# A helical minibinder against a Nocardioides WXG100 protein

The starting design was a 71-residue minibinder that laid two helices against the largely helical surface of its target, a WXG100 family type VII secretion target from Nocardioides. The structures and binding effects described here may be plausible, but all were computed and none was measured.

Target sequence: MIDLADPEAIEAVAARLDARAEEVREGRRGFDAKVAGVAWSSDGADDYRGRCEEMSRAIQRNVTDLEQAADDLRAHAEAVRRRLAWMEDMVDQLRRQAEAAWEAGRDTVEEGVDAARDLTEATFEWGEDQVESAWKKVLSW

Starting binder sequence: MKKEKKKKKFKSKIIFLAILTEAFSEFLLAFIKELIEAVENGNPPIVDKLFDKFKKATEIFKKKIEKILNA

Folding the sequences together gives this model.
């Protein structure tokens, strides 16, 4: 599984988008400077200048959109990190429960089987055979 | 199967969003260079064509991004 769900990879893309946004912003400033440097002395020039100013504002809106996209990707990376931390915590909890069950079952196999039945009461959809099978797996490791 | 399909769709969304946004940023850079040239040459019909092209491309890109984010 090629995994662009890696938060570091997602953040690298976000950083590249911010760099692109800055390049576009710099280009917009160069465009504005060029427009300002043109001598305007007629009514047609005012219309032309007005179109250029509208374009500059539209370019700036796109800079903001690129920066927003970068922020969205960073928020996504943070959500992925929280999900991974939750999964790691769940694995640790399950491992601790398995270790405690192993310690309780070391006294006797018979007591371990009875303890397994008590511990799995909340999973009563399982048959008695499946409960024993699950605990035999735990005990054999 | 439904969980695996959702996970794959989610990964595809992020990959597609990144590719699409990168392509849009490249369009913007190329467009600005062309726009500066048109201003230097003082060619109003070309500037008008570029403005129209910019608005259409930006609208398409924003709609595609919105679809991805809301899918």
């Amino acid at each position: 599984m090629i995994d662009l769900a890696d938060p570091e990879a997602i953040e690298a893309v976000a950083a590249r988008l911010d760099a692109r946004a800055e390049e576009v912003r710099e280009g917009r400033r160069g465009f504005d400077a060029k427009v300002a440097g043109v001598a305007w002395s007629s009514d047609g020039a005012d219309d032309y200048r007005g179109r250029c100013e509208e374009m500059s504002r539209a370019i700036q809106r796109n800079v903001t959109d690129l920066e927003q996209a970068a922020d969205d990707l960073r928020a996504h990376a943070e959500a992925v990190r929280r999900r991974l931390a939750w999964m790691e915590d769940m694995v640790d909890q399950l491992r601790r429960q398995a270790e405690a069950a192993w310690e309780a079952g070391r006294d006797t196999v018979e007591e371990g089987v009875d303890a397994a039945r008590d511990l799995t009461e909340a999973t009563f959809e399982w048959g008695e055979d499946q409960v024993e099978s699950a605990w035999k797996k735990v005990l054999s490791w | 199967m439904k969980k695996e399909k959702k996970k794959k769709k989610f990964k595809s969304k992020i990959i597609f969003l990144a590719i699409l946004t990168e392509a849009f940023s490249e369009f913007l850079l190329a467009f600005i260079k062309e726009l500066i040239e048109a201003v230097e040459n003082g060619n109003p019909p070309i500037v008008d064509k570029l403005f129209d092209k910019f608005k259409k491309a930006t609208e398409i890109f924003k709609k595609k991004i919105e679809k991805i984010l809301n899918a």

Binder helix 1 ran from target H76, past R20 and V24, to F31 and K34. Helix 2 came back alongside it, over target Y48, M55 and N62. Hydrophobic side chains filled the middle, with salt bridges around the edges. Each candidate was made by replacing binder residues in the template, the best design up to that point, and was compared with it.

## The hydrophobic middle, around target M55 and I59

The first candidate was K11R/I32P/K62E. Binder K11 and K62 had formed salt bridges with target D3 and D65, while I32 in helix 1 had rested against target V24, G27 and I59. The predicted effect was negative, and the model could not place the binder reliably. Proline disrupts helical hydrogen bonding and E62 would offer an acid to an acid, so either could have contributed.

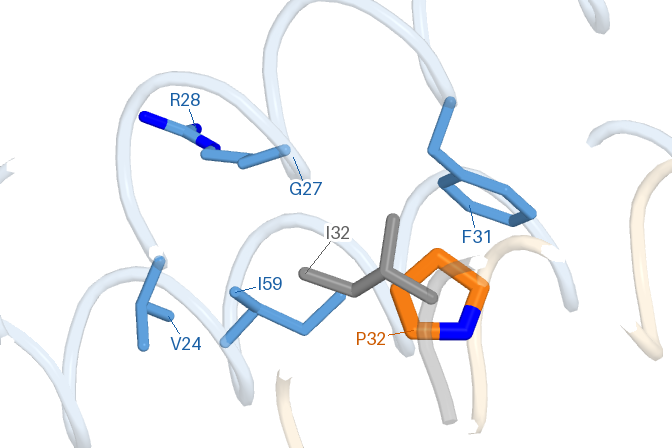
I32P near target V24, G27 and I59, with the old side chain in gray, the new one in orange and target residues in blue. Only one of the repeated predictions is pictured each time, with dashes for its possible hydrogen bonds; a bond that most other predictions lack is treated as absent in the text.

F31P replaced the helix 1 phenylalanine that lay against target M55. This candidate came out behind in the prediction, with no dependable binding geometry. It probably suffered both from losing a broad nonpolar surface and from having a proline within the helix.

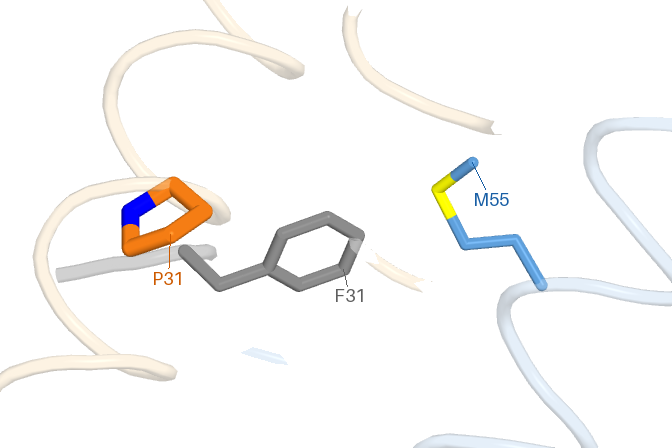
F31P beside target M55.

F31Y kept the ring that met target M55 and added a hydroxyl. The result was a predicted loss, and the binder's position was again uncertain. A hydroxyl is costly to bury without a hydrogen-bond partner, and this spot may have lacked either the partner or the room.

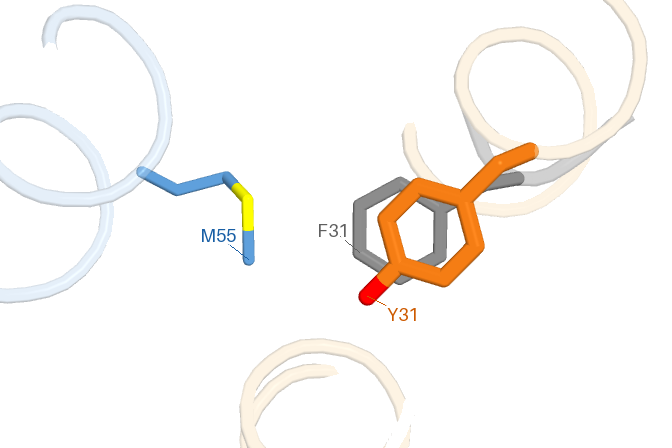
F31Y next to target M55.

I32W put tryptophan where isoleucine had touched target V24, G27 and I59. It fell behind the template in the prediction and yielded no trustworthy complex. A glycine such as target G27 leaves a shallow hollow on a helix, which may have accommodated isoleucine but not an indole ring.

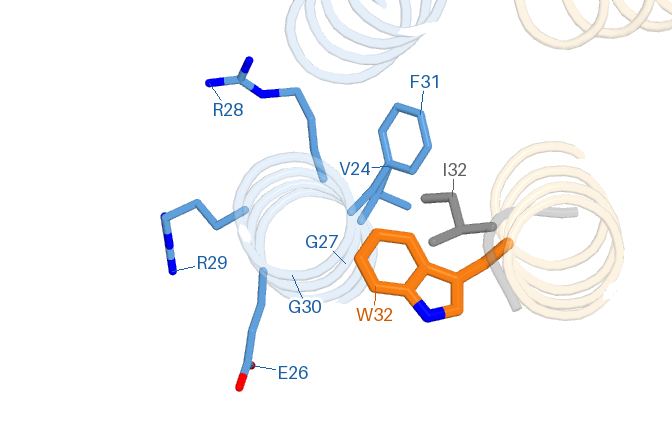
I32W, laid onto the earlier design's pose, near target V24, G27, R28 and F31.

K11A/F31Y/F51Y changed the binder's salt-bridge partner for target D3, its ring on target M55, and a helix 2 ring that touched target E54 and M55. The predicted effect was negative, with no convincing placement. F31Y had already done this alone, so little could be learned about the other replacements.

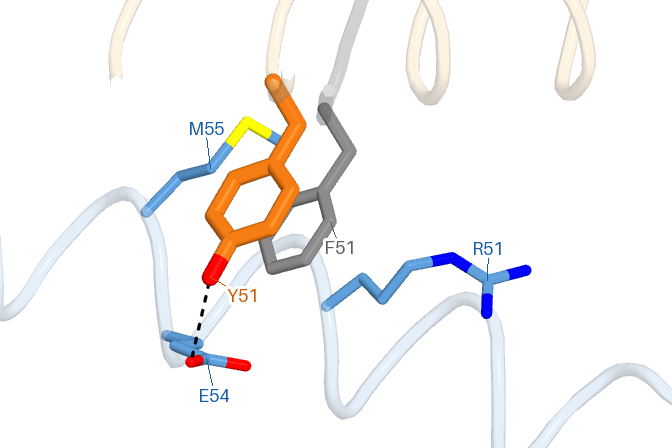
F51Y with target R51, E54 and M55.

## Helix 2 and the neighboring face of helix 1

In I36Y/D48T/T58Q, the outgoing residues had respectively touched target F31, formed a salt bridge with target R51 and hydrogen-bonded to target N62. A predicted loss followed, and the binding arrangement was unresolved. Threonine could not preserve the charge pair, and the other two side chains grew, but their effects could not be separated.

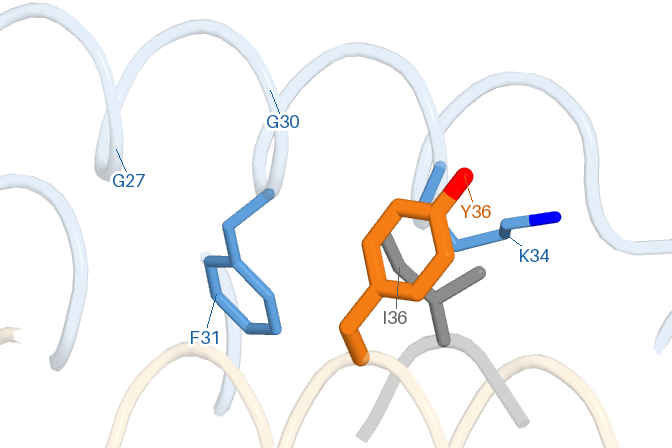
I36Y near target G27, G30, F31 and K34.

F54H exchanged a helix 2 phenylalanine, which had leaned on target A58 and I59, for histidine. The predicted gain was large, and this candidate became the template. H54 lay against target M55 and hydrogen-bonded to target N62. As the binder shifted, its F31 reached target I59, its I36 reached G30 and its F51 reached C52, although some contacts, including binder L35 with target M55, disappeared. Histidine probably suited this border between nonpolar and polar surface because it offered both a flat ring and hydrogen-bonding nitrogens.

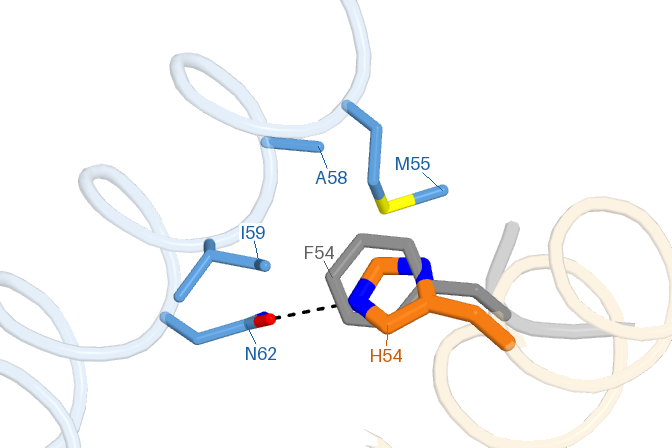
F54H among target M55, A58, I59 and N62.

L17E/L29H/E40L altered helix 1. Binder L17 had lacked a consistent partner, L29 had covered target E23 and V24, and E40 had formed a salt bridge with target K34. The candidate came out far behind in the prediction. In a shifted complex, E17 sat close to the like charge of target D72, H29 only grazed target R20, E23 and V24, and L40 touched K34 without the charge pairing. Repulsion, looser packing and the missing salt bridge could all have mattered.

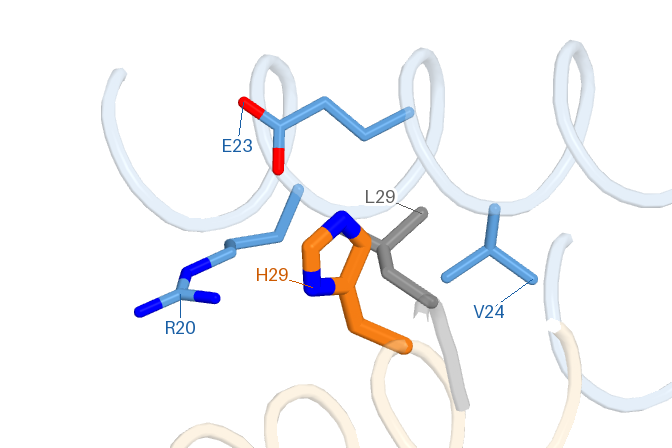
L29H facing target R20, E23 and V24.

F51M substituted a flexible chain for the helix 2 ring lying over target R51, C52 and M55. The predicted effect was about neutral, so the template was retained. Methionine met the same target residues, and binder F10 picked up a contact with target H76. Position 51 apparently did not require an aromatic ring, provided nonpolar bulk remained.

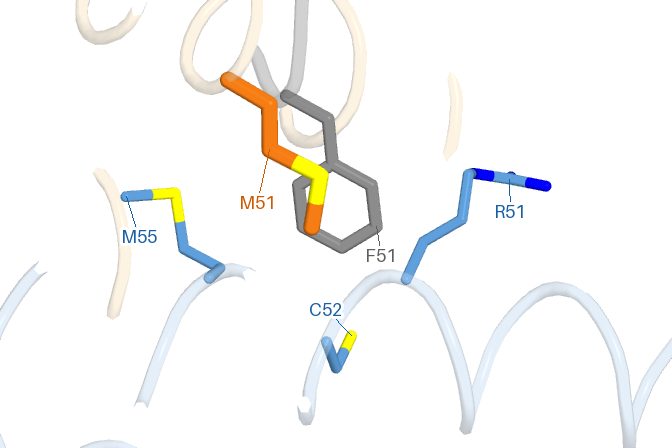
M51 of the F51M candidate with target R51, C52 and M55.

## The stretch from target R20 and V24 to M55

L28P/L29V/I32M changed a cluster in helix 1 whose members all touched target V24. L28 had also met target N62, L29 had met E23, and I32 had met G27 and I59. The predicted effect was strongly negative, and no reliable complex emerged. A mid-helix proline was an obvious suspect, although the other replacements also reshaped this closely fitted surface.

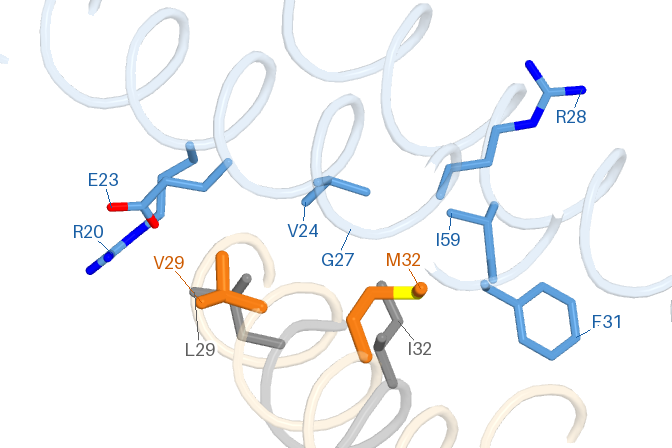
I32M and L29V near target R20, E23, V24, G27 and I59.

L28F enlarged the leucine between target V24 and N62. It brought a large predicted loss and left the binder without a well-defined position. Since the side chain stayed hydrophobic, shape was the likelier problem: a rigid ring may not have fitted the space that leucine occupied.

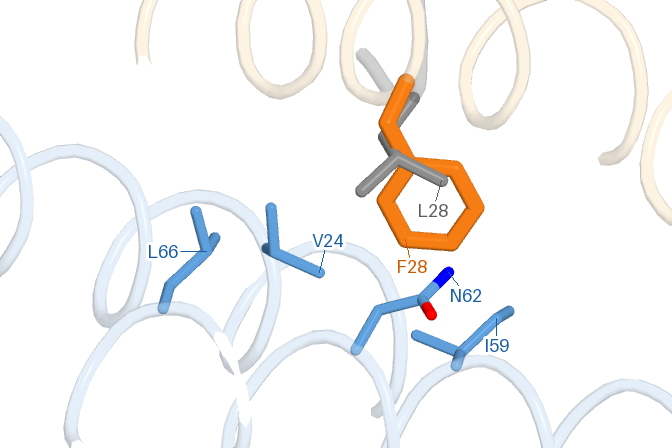
L28F among target V24, I59, N62 and L66.

I14L/E22K/S25T came next. Binder I14 had touched target H76, E22 had formed a salt bridge with target R16, and S25 had nestled against target R20 and L66. In the prediction, this candidate finished far behind. The binder moved, with L14 adding target L4 to its H76 contact, T25 keeping the serine's neighbors and K22 finding no lasting partner. The lost salt bridge or crowding by the branched threonine might have been responsible, but neither was tested alone.

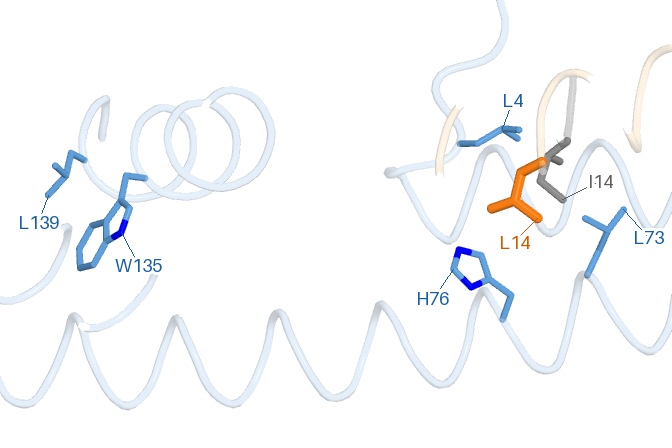
I14L near target L4, L73, H76 and W135.

F51Y added a hydroxyl to the ring over target R51, C52 and M55, this time as a single replacement. The predicted effect was negative and large. Y51 hydrogen-bonded to target E54 and stayed on M55, but left R51 and C52 as the binder shifted. Given that methionine had been tolerated, the hydroxyl probably drew the side chain out of a nonpolar seat, at a cost the new hydrogen bond did not repay.

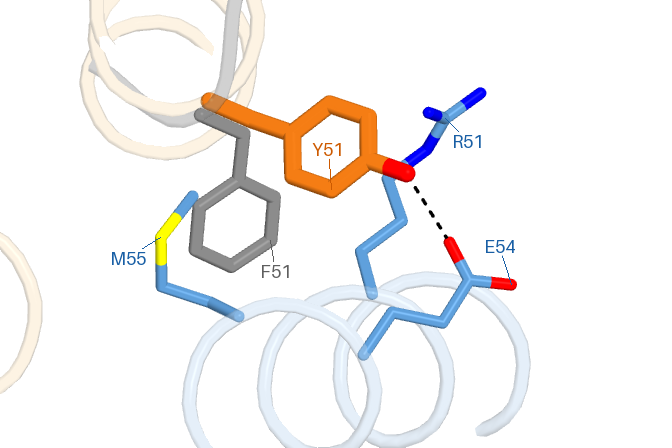
F51Y with target R51, E54 and M55, the old binder laid onto the new pose.

E22K/F51M/L69F combined replacements in both helices. Binder E22 had paired with target R16, F51 had covered target R51, C52 and M55, and L69 had brushed target L139. The candidate came out ahead in the prediction and became the template. K22 lay against target W141, M51 kept the phenylalanine's partners, and F69 made only glancing contact with target D72. The binder also resettled, bringing its L17, T21 and L29 against target L73, A69 and R20, respectively, while its E26 lost a salt bridge to R20.

Lysine can pack favorably against tryptophan, and the broader helix 1 contact may have helped. Still, no single replacement could be credited: F51M alone had been neutral, E22K had also appeared in a predicted loss, and L69F was never isolated.

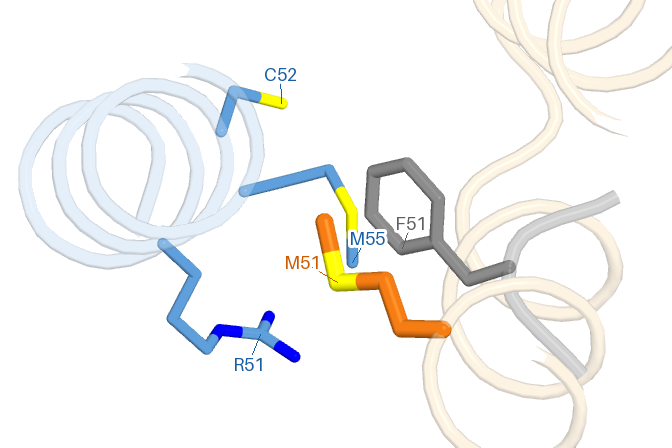
F51M against target R51, C52 and M55.

## The binder's N-terminal end and the run of helix 1

In K7S/S25V/V47F, binder K7 had skimmed target W126, S25 had met target R20 and L66, and V47 had touched target Y48. The outcome was a predicted loss. S7 had no stable contact, while V25 added target V24 and F47 added target R51 and C52. However, the binder shifted, and its T21, L29 and I32 lost target A69, R20 and V24, respectively. The larger side chains may have pushed their neighbors away. Both candidates with a branched residue at position 25 had fallen behind, though each carried other changes.

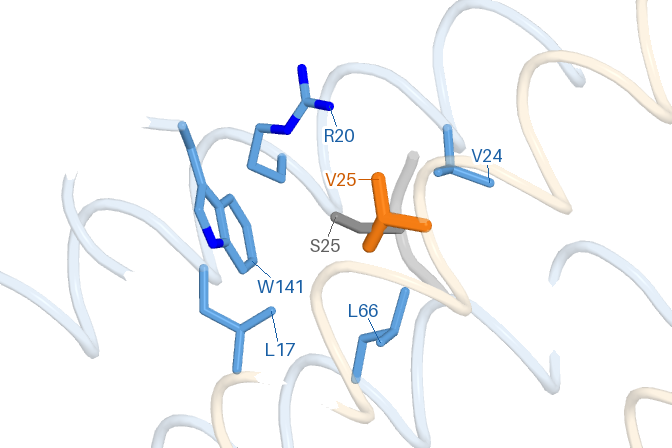
S25V near target L17, R20, V24 and L66.

M1Y/F10L/F31W replaced a terminal residue with no regular target contact, the ring on target H76, and the ring on target M55 and I59. The predicted loss was large, and the model settled on no credible arrangement. Poor fit of tryptophan at binder position 31 would agree with the tyrosine result, but F10L might also have contributed.

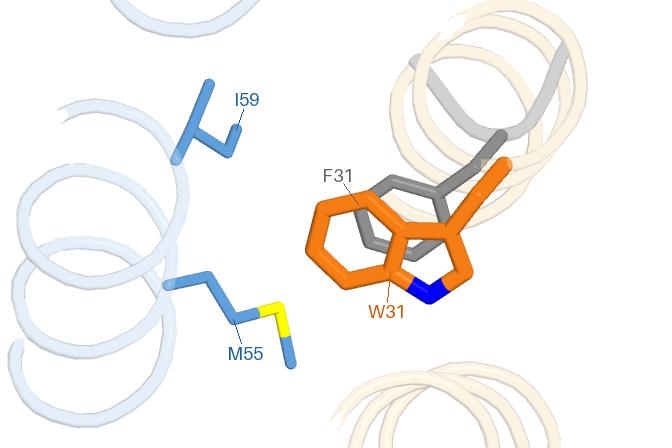
F31W beside target M55 and I59.

K2S/K7A/A18D changed binder K2, which had no consistent partner, K7, which lightly touched target W126, and A18, which sat against target V138. The predicted effect was negative. S2 remained free and A7 grazed target L4 and E128. D18 touched target V13, formed salt bridges with R16 and R20, and made a backbone hydrogen bond with R20. Meanwhile, binder I14, L17 and T21 lost target H76, L73 and A69. The new charge may have pulled helix 1 toward the arginines and away from its established packing.

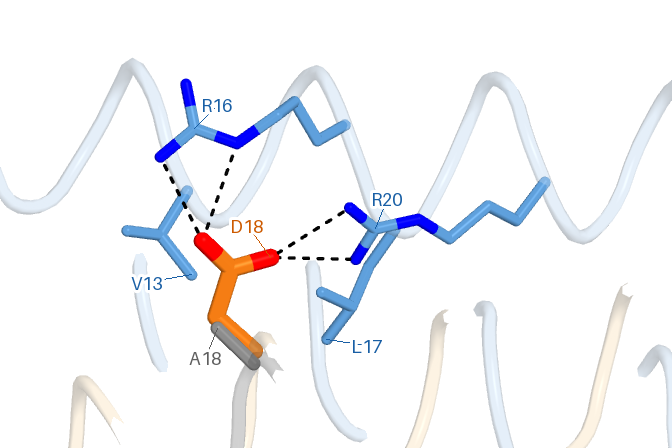
A18D near target V13, R16, L17 and R20, with the old binder laid onto the new pose.

K2S/K7E/E26N again replaced the unengaged binder K2 and the K7 near target W126, along with E26, which only just reached target R20 and W141. It came out about level in the prediction and was not carried forward. S2 stayed free, E7 formed a salt bridge with target R83, and binder N26 and S25 hydrogen-bonded to target R20. Binder K22 also bonded to the backbone of target K137. Such peripheral polar contacts may have gained little over interactions with water.

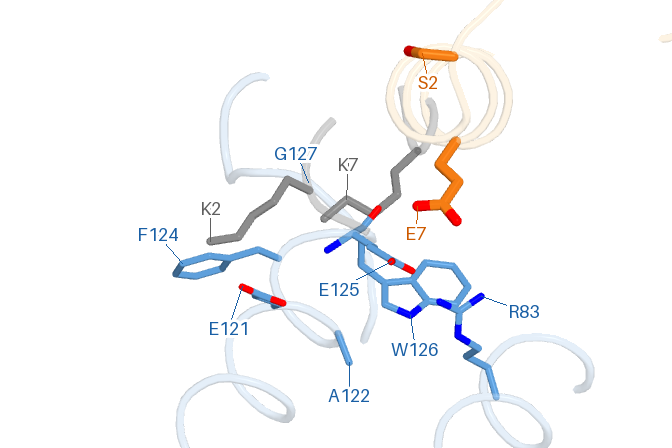
K7E and K2S with target R83, E125 and W126.

L29H, on its own, replaced the leucine spanning target R20, E23 and V24. It gave a predicted loss. H29 kept R20 and E23 and hydrogen-bonded to the latter, but no longer covered V24. The binder shifted: its I32 left target I59, and its K22 moved from target W141 to the like-charged R16, although E26 gained a salt bridge there. Both candidates carrying H29 had weakened the contact with target V24, suggesting that nonpolar coverage was worth more here than a hydrogen bond.

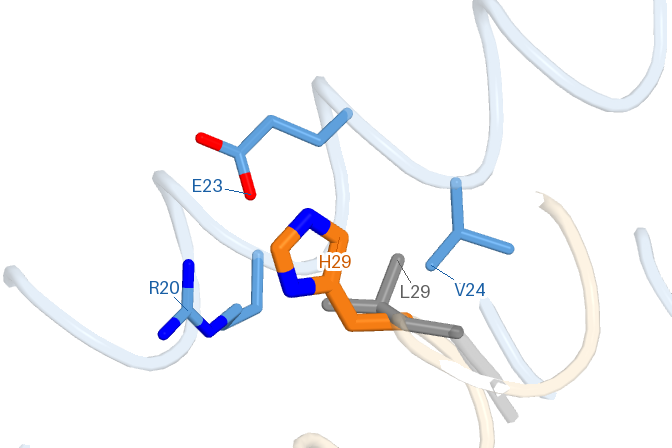
L29H alongside target R20, E23 and V24.

## The interface as a whole

The best design carried E22K/F51M/F54H/L69F. It came out far ahead of the starting design in the prediction, and its interface was modelled with confidence.

Final binder sequence: MKKEKKKKKFKSKIIFLAILTKAFSEFLLAFIKELIEAVENGNPPIVDKLMDKHKKATEIFKKKIEKIFNA

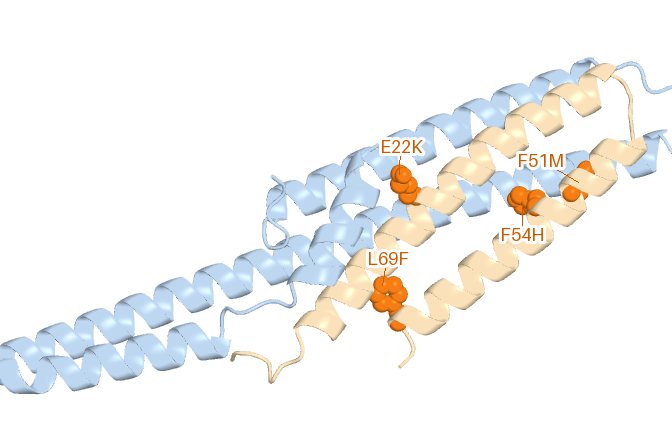
The whole final complex, with the target in pale blue, the binder in pale orange and the side chains that differ from the start as orange spheres.

The predictions favored a closely fitted nonpolar center: binder L28, L29 and I32 around target V24, and binder F31 on target M55 and I59. On helix 2, they favored phenylalanine or methionine at position 51, over target C52 and M55. Histidine at position 54, touching target M55 while hydrogen-bonding to N62, was the one replacement shown to give a predicted gain by itself.

The support for the remaining positions was less direct. The preferred model kept small residues at binder positions 18 and 25, and set binder I14 and L17 against target L73, I15 against W135, and K22 against W141. Binder I36 and V39 covered target F31. At the edges, binder E40, D48 and K62 formed salt bridges with target K34, R51 and D65.

The predictions argued against proline within helix 1, bulky rings at binder positions 28 and 32, tyrosine at 31 or 51, and histidine at 29. More tentatively, they discouraged tryptophan at 31, branching at 25 and acids at 17 or 18. They favored a new polar contact where the surrounding nonpolar packing was largely preserved, and did not reward one gained at its expense.